# A nanobody against an MmcQ-like protein, side chain by side chain

A phenylalanine sits on a helix of our target, an MmcQ-like protein from Pseudomonadota. Around its ring lie a leucine, a glutamine and several acidic side chains, and just past the helix comes a loop bearing a proline and a glutamate. This is the surface our nanobody faces.

Here is the target: MADGADLRRMALALPGTTEAPHFDRAAFKADRIFVTLDSSERTANFKFTPDEQEFKCQLAPEVFKPIDNGWGRQGWTTAMLAEATPDDLQAALEMAHAHAVGKPKRKRSDGLVSGSSSGAESRW

And here is the starting nanobody: EVQLLESGGGEVQPGGSLRLSCAASGFTSDTVVTSWYRQAPGKQREWVSTITDGDRTNYAESVKGRFTISRDNAKNTLYLQMSSLRAEDTAVYYCAKLVYRLSPGGRVLYATLYWGQGTLVTVKP

Folding the sequences together gives this model.
Amino acid sequence: MADGADLRRMALALPGTTEAPHFDRAAFKADRIFVTLDSSERTANFKFTPDEQEFKCQLAPEVFKPIDNGWGRQGWTTAMLAEATPDDLQAALEMAHAHAVGKPKRKRSDGLVSGSSSGAESRW
Amino acid sequence: EVQLLESGGGEVQPGGSLRLSCAASGFTSDTVVTSWYRQAPGKQREWVSTITDGDRTNYAESVKGRFTISRDNAKNTLYLQMSSLRAEDTAVYYCAKLVYRLSPGGRVLYATLYWGQGTLVTVKP
Repeated sequence: MADGADLRRMALALPGTTEAPHFDRAAFKADRIFVTLDSSERTANFKFTPDEQEFKCQLAPEVFKPIDNGWGRQGWTTAMLAEATPDDLQAALEMAHAHAVGKPKRKRSDGLVSGSSSGAESRW
Repeated sequence: EVQLLESGGGEVQPGGSLRLSCAASGFTSDTVVTSWYRQAPGKQREWVSTITDGDRTNYAESVKGRFTISRDNAKNTLYLQMSSLRAEDTAVYYCAKLVYRLSPGGRVLYATLYWGQGTLVTVKP
């Protein structure tokens, strides 16, 4: 069984990772944000690809659930920390962190000028 | 080509038992995860149980101790043994099969979930 302290410690141990506020959540960022921790420290949201999301949600459905909105359809996935083992969290952090270092794979995400209209969506 | 076909649904009294079967064909993947889901009228589909290639099983809290997932690899068939059935277990039950591939470095290259047609289980009030 894991908690927010476990998540924070494990996230900050990954190369290049820092913590900063993100609205009412804590965000963990390498070159990009890859995981956020909610204010209650009971859940964390991980940035996966859609295929990674399907993999995690099917192998550990009590732990990982897609976020029920457009962010979820892009791969953002909620982990229920009390249901997760430390090994579950470590693997999820490494998976999400791998996409948050180096050049992004998607060209249209050059920033706001690329015109993503998702600004009114809920927090990730 | 790929096909999942559920059977074994029907009507049952409260406290009764049923065994659901899911026959799989056309799958060639070495690594799969197979699951049962259910959907009651007017509700979202919910996860029930999963069995992995290593025969590890897991269950939703609402069915623990009452349902048992198993499989027969020689027959390519997944089973759900349901006992102590209750009215809230009434639903269409679906089997699902996750086919996935990892890179040598452990990245998920793809993960595709296939669904069966469903079999209706009705527990009389």

Every structure and every effect on binding described here comes from a prediction model, with nothing measured at the bench. Numbering is sequential along each chain and follows no antibody scheme.

At the start, the binder's CDR3 loop gathers around target Phe55, while its framework Trp47 rests against target Pro61 and Glu62. Each step makes one or more replacements in the baseline, the best design so far, and is judged against it.

## Step 1: Leucine 98 to phenylalanine

We begin in CDR3, where Leu98 lies against target Gln58, and change it to phenylalanine. The modelled interface deteriorates, so leucine stays. The variant has no reliable placement on the target, which leaves us only to infer that the rigid ring fits this spot poorly.

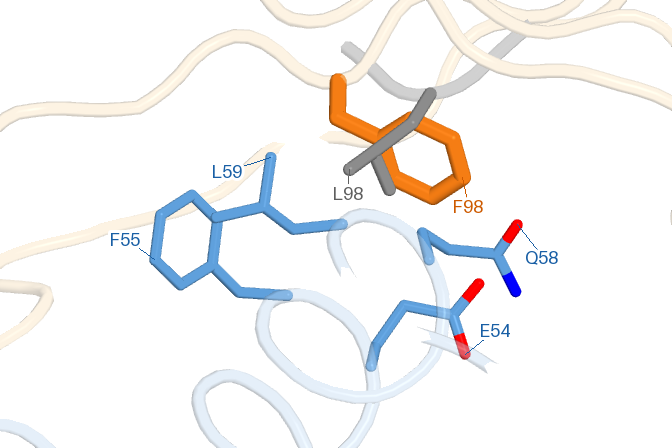
Leucine 98 (gray) to phenylalanine (orange), with target Glu54, Phe55, Gln58 and Leu59 in blue. Throughout, dashed lines are the polar contacts of just the one model drawn; the discussion ignores those that don't recur across predictions.

## Step 2: Valine 108 to isoleucine

Further along CDR3, Val108 touches target Asp51, Glu52 and Phe55. Isoleucine lengthens it by one carbon. This is predicted to boost binding greatly, and it becomes our baseline.

Ile108 keeps target Glu52 and Phe55, leaves Asp51 and reaches Met95, probably making a better hydrophobic fit. The interface also shifts elsewhere: binder Leu98 gains target Phe55 and Leu59, and binder Asn58 meets Glu62. Meanwhile, binder Val33 and Leu113 part from target Leu59 and Glu54, respectively, and binder Tyr37 loses its hydrogen bond to Gln58.

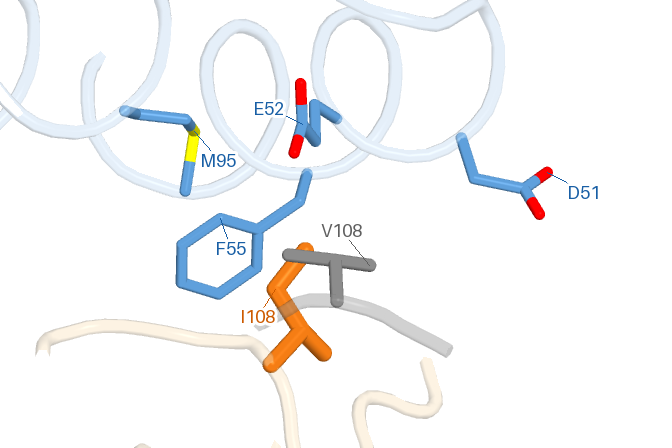
Valine 108 to isoleucine, beside target Asp51, Glu52, Phe55 and Met95.

## Step 3: Tyrosine 100 to serine

Tyr100, also in CDR3, leans on target Phe55 and Leu59. Serine retains a hydroxyl but has no ring. The calculation strongly disfavors it, and we keep tyrosine. No trustworthy bound arrangement emerges, presumably because a small polar group cannot cover this hydrophobic patch.

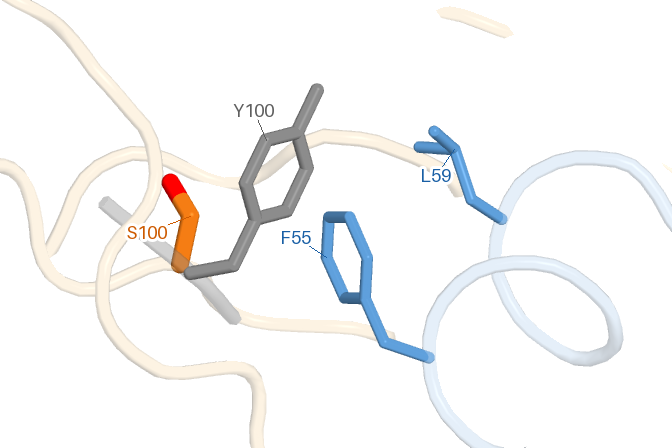
Tyrosine 100 to serine, overlaid on the earlier design's pose, with target Phe55 and Leu59.

## Step 4: Threonine 34 to aspartate and asparagine 58 to serine

Now two replacements come together. Thr34 in CDR1, which has no stable target contact, becomes aspartate. Asn58 in CDR2, which touches target Glu62 and hydrogen-bonds to it, becomes serine. The modelled interface improves, and both go forward.

Asp34 finds no steady partner on the target either, and Ser58 still lies against Glu62. These contacts do not explain the gain, and we cannot credit either replacement alone.

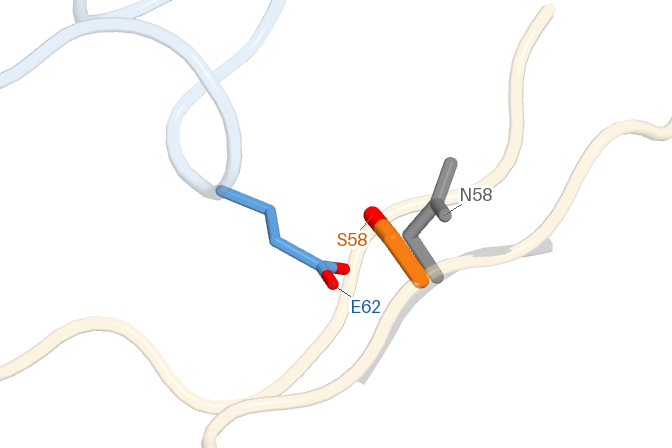
Asparagine 58 to serine, next to target Glu62.

## Step 5: Leucine 98 to threonine

Binder Leu98 by now touches target Phe55, Gln58 and Leu59. We put threonine there, which is shorter, more polar and branched close to the backbone. That is predicted to be very harmful, so the baseline stands. The model cannot place this variant with confidence; threonine likely lacks the nonpolar reach that leucine supplies.

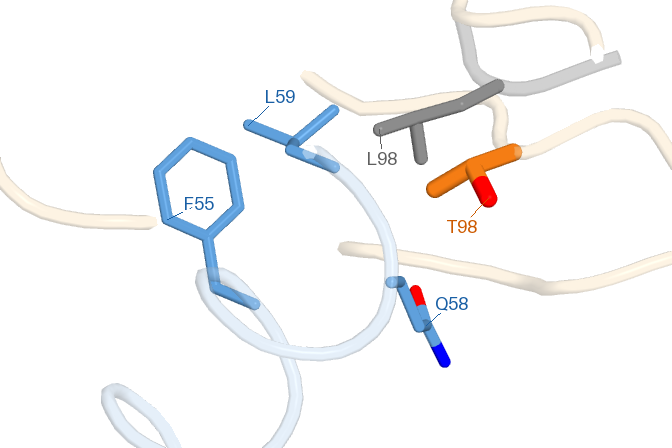
Leucine 98 to threonine, with target Phe55, Gln58 and Leu59.

## Step 6: Leucine 98 to serine and isoleucine 108 to phenylalanine

Here one CDR3 side chain shrinks while another grows. Leu98, against target Phe55, Gln58 and Leu59, becomes serine. Ile108, against target Glu52, Phe55 and Met95, becomes phenylalanine. Together they are predicted to diminish binding sharply, and neither is kept.

There is no dependable complex to inspect. Lost packing at 98, crowding at 108, or both could be responsible.

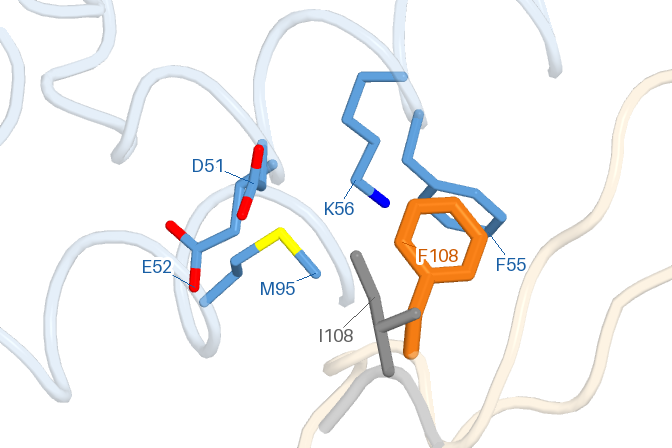
Isoleucine 108 to phenylalanine, overlaid on the earlier design's pose, with target Asp51, Glu52, Phe55, Lys56 and Met95.

## Step 7: Threonine 52 to arginine

Over in CDR2, Thr52 makes no lasting contact with the target. We exchange it for arginine, long and positively charged. The replacement is favored by the calculation and joins the baseline.

Arg52 forms salt bridges with target Glu62 and Asp88, while binder Arg56 gives up its own bridge to Asp88. The likely benefit is a polar link to an acidic patch that threonine is too short to reach.

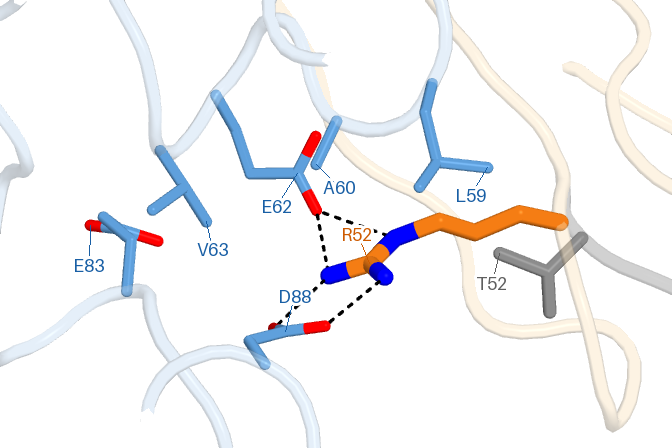
Threonine 52 to arginine, with target residues including Glu62, Glu83 and Asp88.

## Step 8: Serine 58 to glycine

In this baseline, binder Ser58 both touches target Glu62 and hydrogen-bonds to it. Glycine removes the side chain altogether. The change is predicted to be harmless, but it brings no advantage, so serine remains.

Gly58 only grazes Glu62. Binder Arg52 now hydrogen-bonds to the backbone of target Leu59 and touches Ala60, handing the Asp88 salt bridge back to binder Arg56. That rearrangement may offset whatever serine contributes.

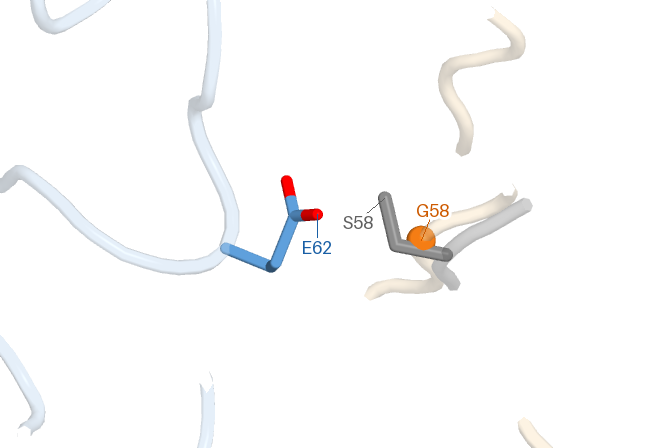
Serine 58 to glycine, beside target Glu62.

## Step 9: Leucine 113 to threonine

Near the end of CDR3, Leu113 rests on target Gln58. What happens with threonine there? The modelled interface holds about level, and the baseline is unchanged. Thr113 maintains the contact and adds a hydrogen bond to Gln58. A glutamine offers both a carbon stem and an amide, which may be why either partner serves.

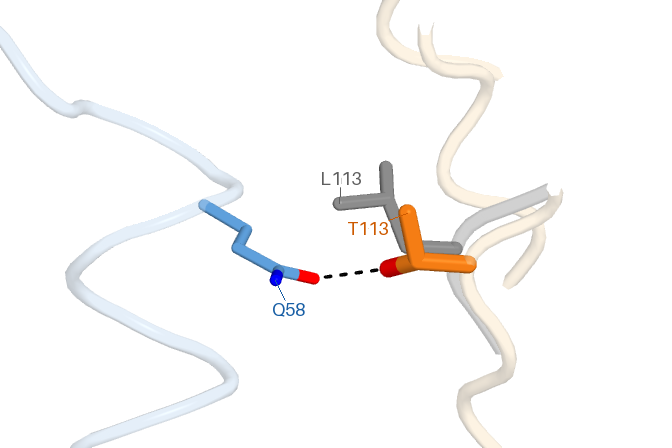
Leucine 113 to threonine, next to target Gln58.

## Step 10: Tyrosine 100 to phenylalanine

We return to binder Tyr100, against target Phe55 and Leu59, and remove just its hydroxyl by making it phenylalanine. The calculation has no real preference, so we stay with tyrosine. Phe100 touches the same residues. Set beside the serine result, this suggests that the ring does the work and the hydroxyl is dispensable.

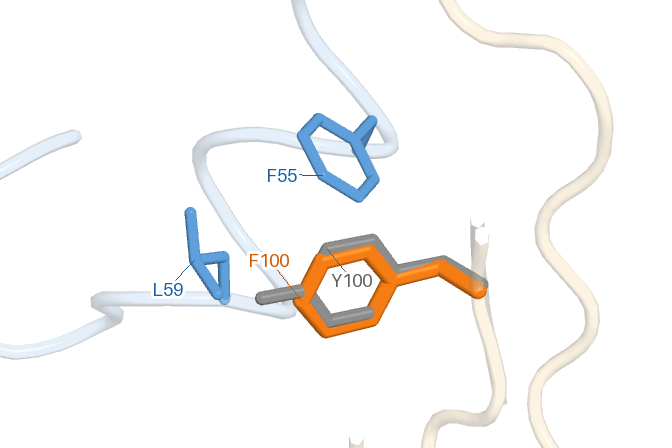
Tyrosine 100 to phenylalanine, with target Phe55 and Leu59.

## Step 11: Arginine 52 to tyrosine

Binder Arg52 pairs with target Glu62 and Asp88, and tyrosine puts a neutral aromatic group in its place. This is predicted to diminish binding, and arginine is retained.

Tyr52 hydrogen-bonds to the backbone of target Leu59, but the salt bridges vanish, and binder Thr50 loses touch with target Pro61. The backbone bond apparently cannot make up for leaving the acidic patch and loosening nearby packing.

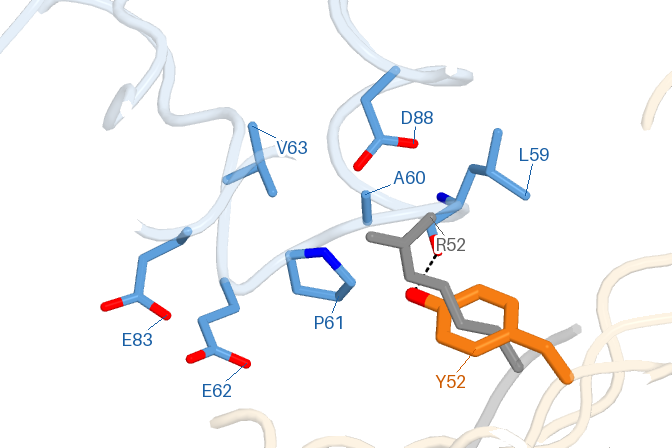
Arginine 52 to tyrosine, with target residues including Leu59, Pro61, Glu62 and Asp88.

## Step 12: Threonine 31 to isoleucine

Thr31 sits in CDR1 without a consistent target contact, and isoleucine makes the position more hydrophobic. The predicted effect is neutral, and we leave the baseline alone. Ile31 does not engage the target either, probably because it lies too far away.

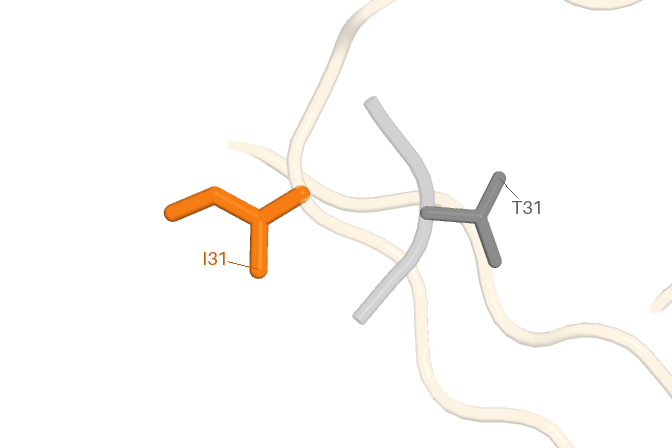
Threonine 31 to isoleucine, with no target residue near enough to draw.

## Step 13: Arginine 52 to histidine

Again we take binder Arg52, with its salt bridges to target Glu62 and Asp88, and this time install histidine, which is shorter and usually uncharged. The modelled interface fares about the same, so arginine stays.

His52 touches target Ala60 and hydrogen-bonds to Glu62. A full salt bridge therefore seems optional. What arginine and histidine share, and threonine and tyrosine lack, is a direct polar contact with Glu62.

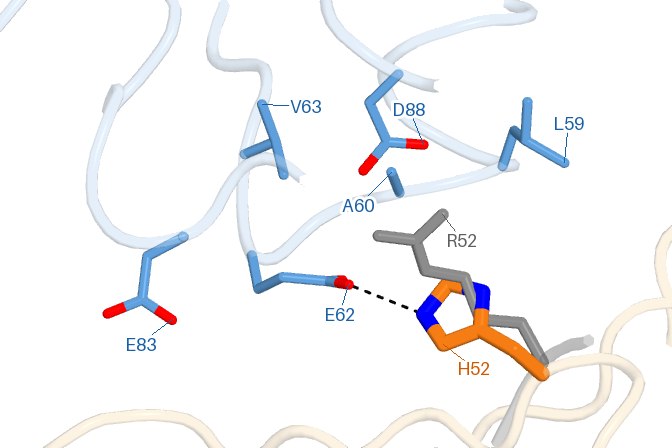
Arginine 52 to histidine, with target residues including Ala60, Glu62 and Asp88.

## Step 14: Tyrosine 100 to leucine

Binder Tyr100 spans target Phe55 and Leu59. Leucine keeps the position hydrophobic without a ring. The modelled interface deteriorates severely, and the replacement is dropped.

Leu100 reaches only Leu59. Binder Leu102 also comes away from target Phe55, and binder Ile108 from target Glu52 and Met95. The aromatic ring thus appears to help seat the neighboring stretch of CDR3.

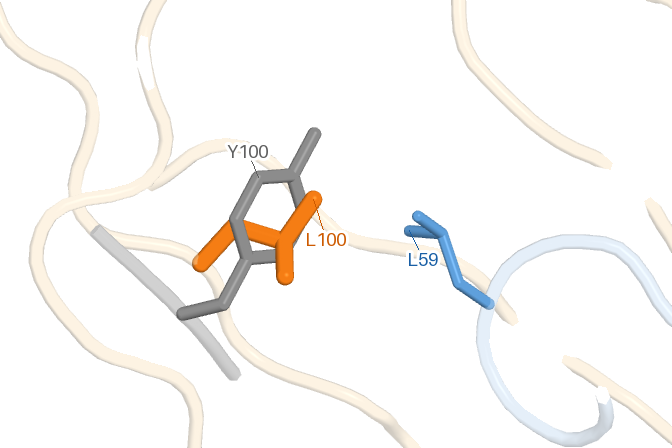
Tyrosine 100 to leucine, with the old binder overlaid on the new pose, beside target Leu59.

## Step 15: Leucine 98 to isoleucine

Binder Leu98 nestles among target Phe55, Gln58 and Leu59. Isoleucine has the same atoms, with the branch moved toward the backbone. It is strongly disfavored by the calculation, so leucine remains. Ile98 holds on to Phe55 alone. Since size and hydrophobicity hardly change, shape is the likely explanation.

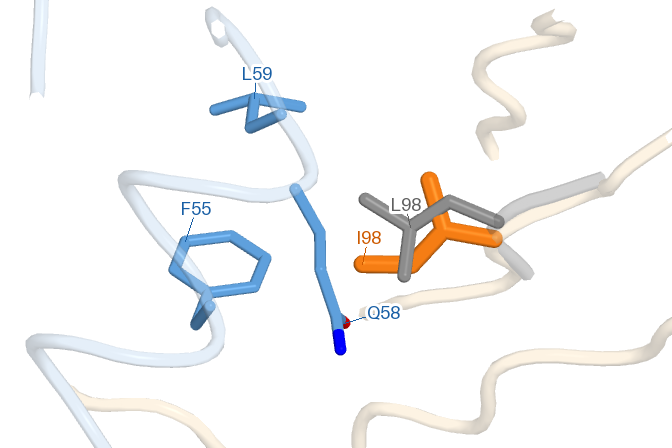
Leucine 98 to isoleucine, with target Phe55, Gln58 and Leu59.

## What this target wants

The best design overall is the baseline from step 7. It carries threonine 34 to aspartate, threonine 52 to arginine, asparagine 58 to serine and valine 108 to isoleucine. Its interface is confidently modelled and predicted to be far better than the starting one.

Here is its sequence: EVQLLESGGGEVQPGGSLRLSCAASGFTSDTVVDSWYRQAPGKQREWVSTIRDGDRTSYAESVKGRFTISRDNAKNTLYLQMSSLRAEDTAVYYCAKLVYRLSPGGRILYATLYWGQGTLVTVKP

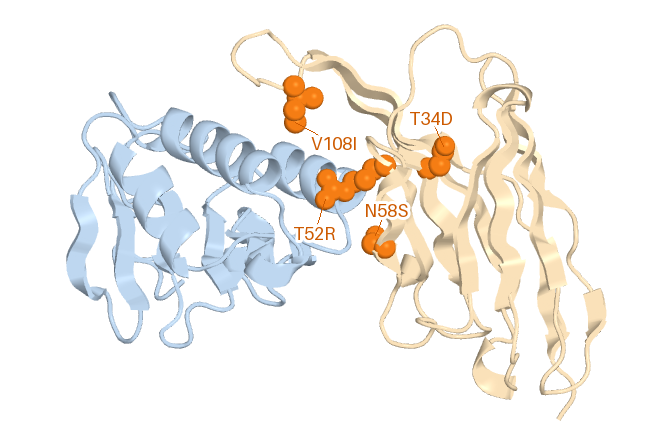
The whole final complex, with the target pale blue, the binder pale orange and side chains that differ from the start as orange spheres.

Above all, the predictions favor a closely fitted hydrophobic CDR3 around target Phe55 and Leu59. That means leucine at binder position 98, tyrosine or phenylalanine at 100, and isoleucine at 108, reaching target Met95. Binder Leu102 and Ala111 complete the cluster, and Trp47 covers the adjoining target loop, although no step tests them.

At the acidic edge, they favor arginine or histidine at binder position 52, engaging target Glu62. They are more permissive elsewhere in the binder, accepting serine or glycine at 58, leucine or threonine at 113, and threonine or isoleucine at 31. Asp34 is supported only as part of a pair with Ser58.

The predictions steer us away from phenylalanine, threonine or isoleucine at binder position 98, serine or leucine at 100, and tyrosine at 52. Around this target's phenylalanine, they ask for a side chain that matches in shape as well as in hydrophobicity.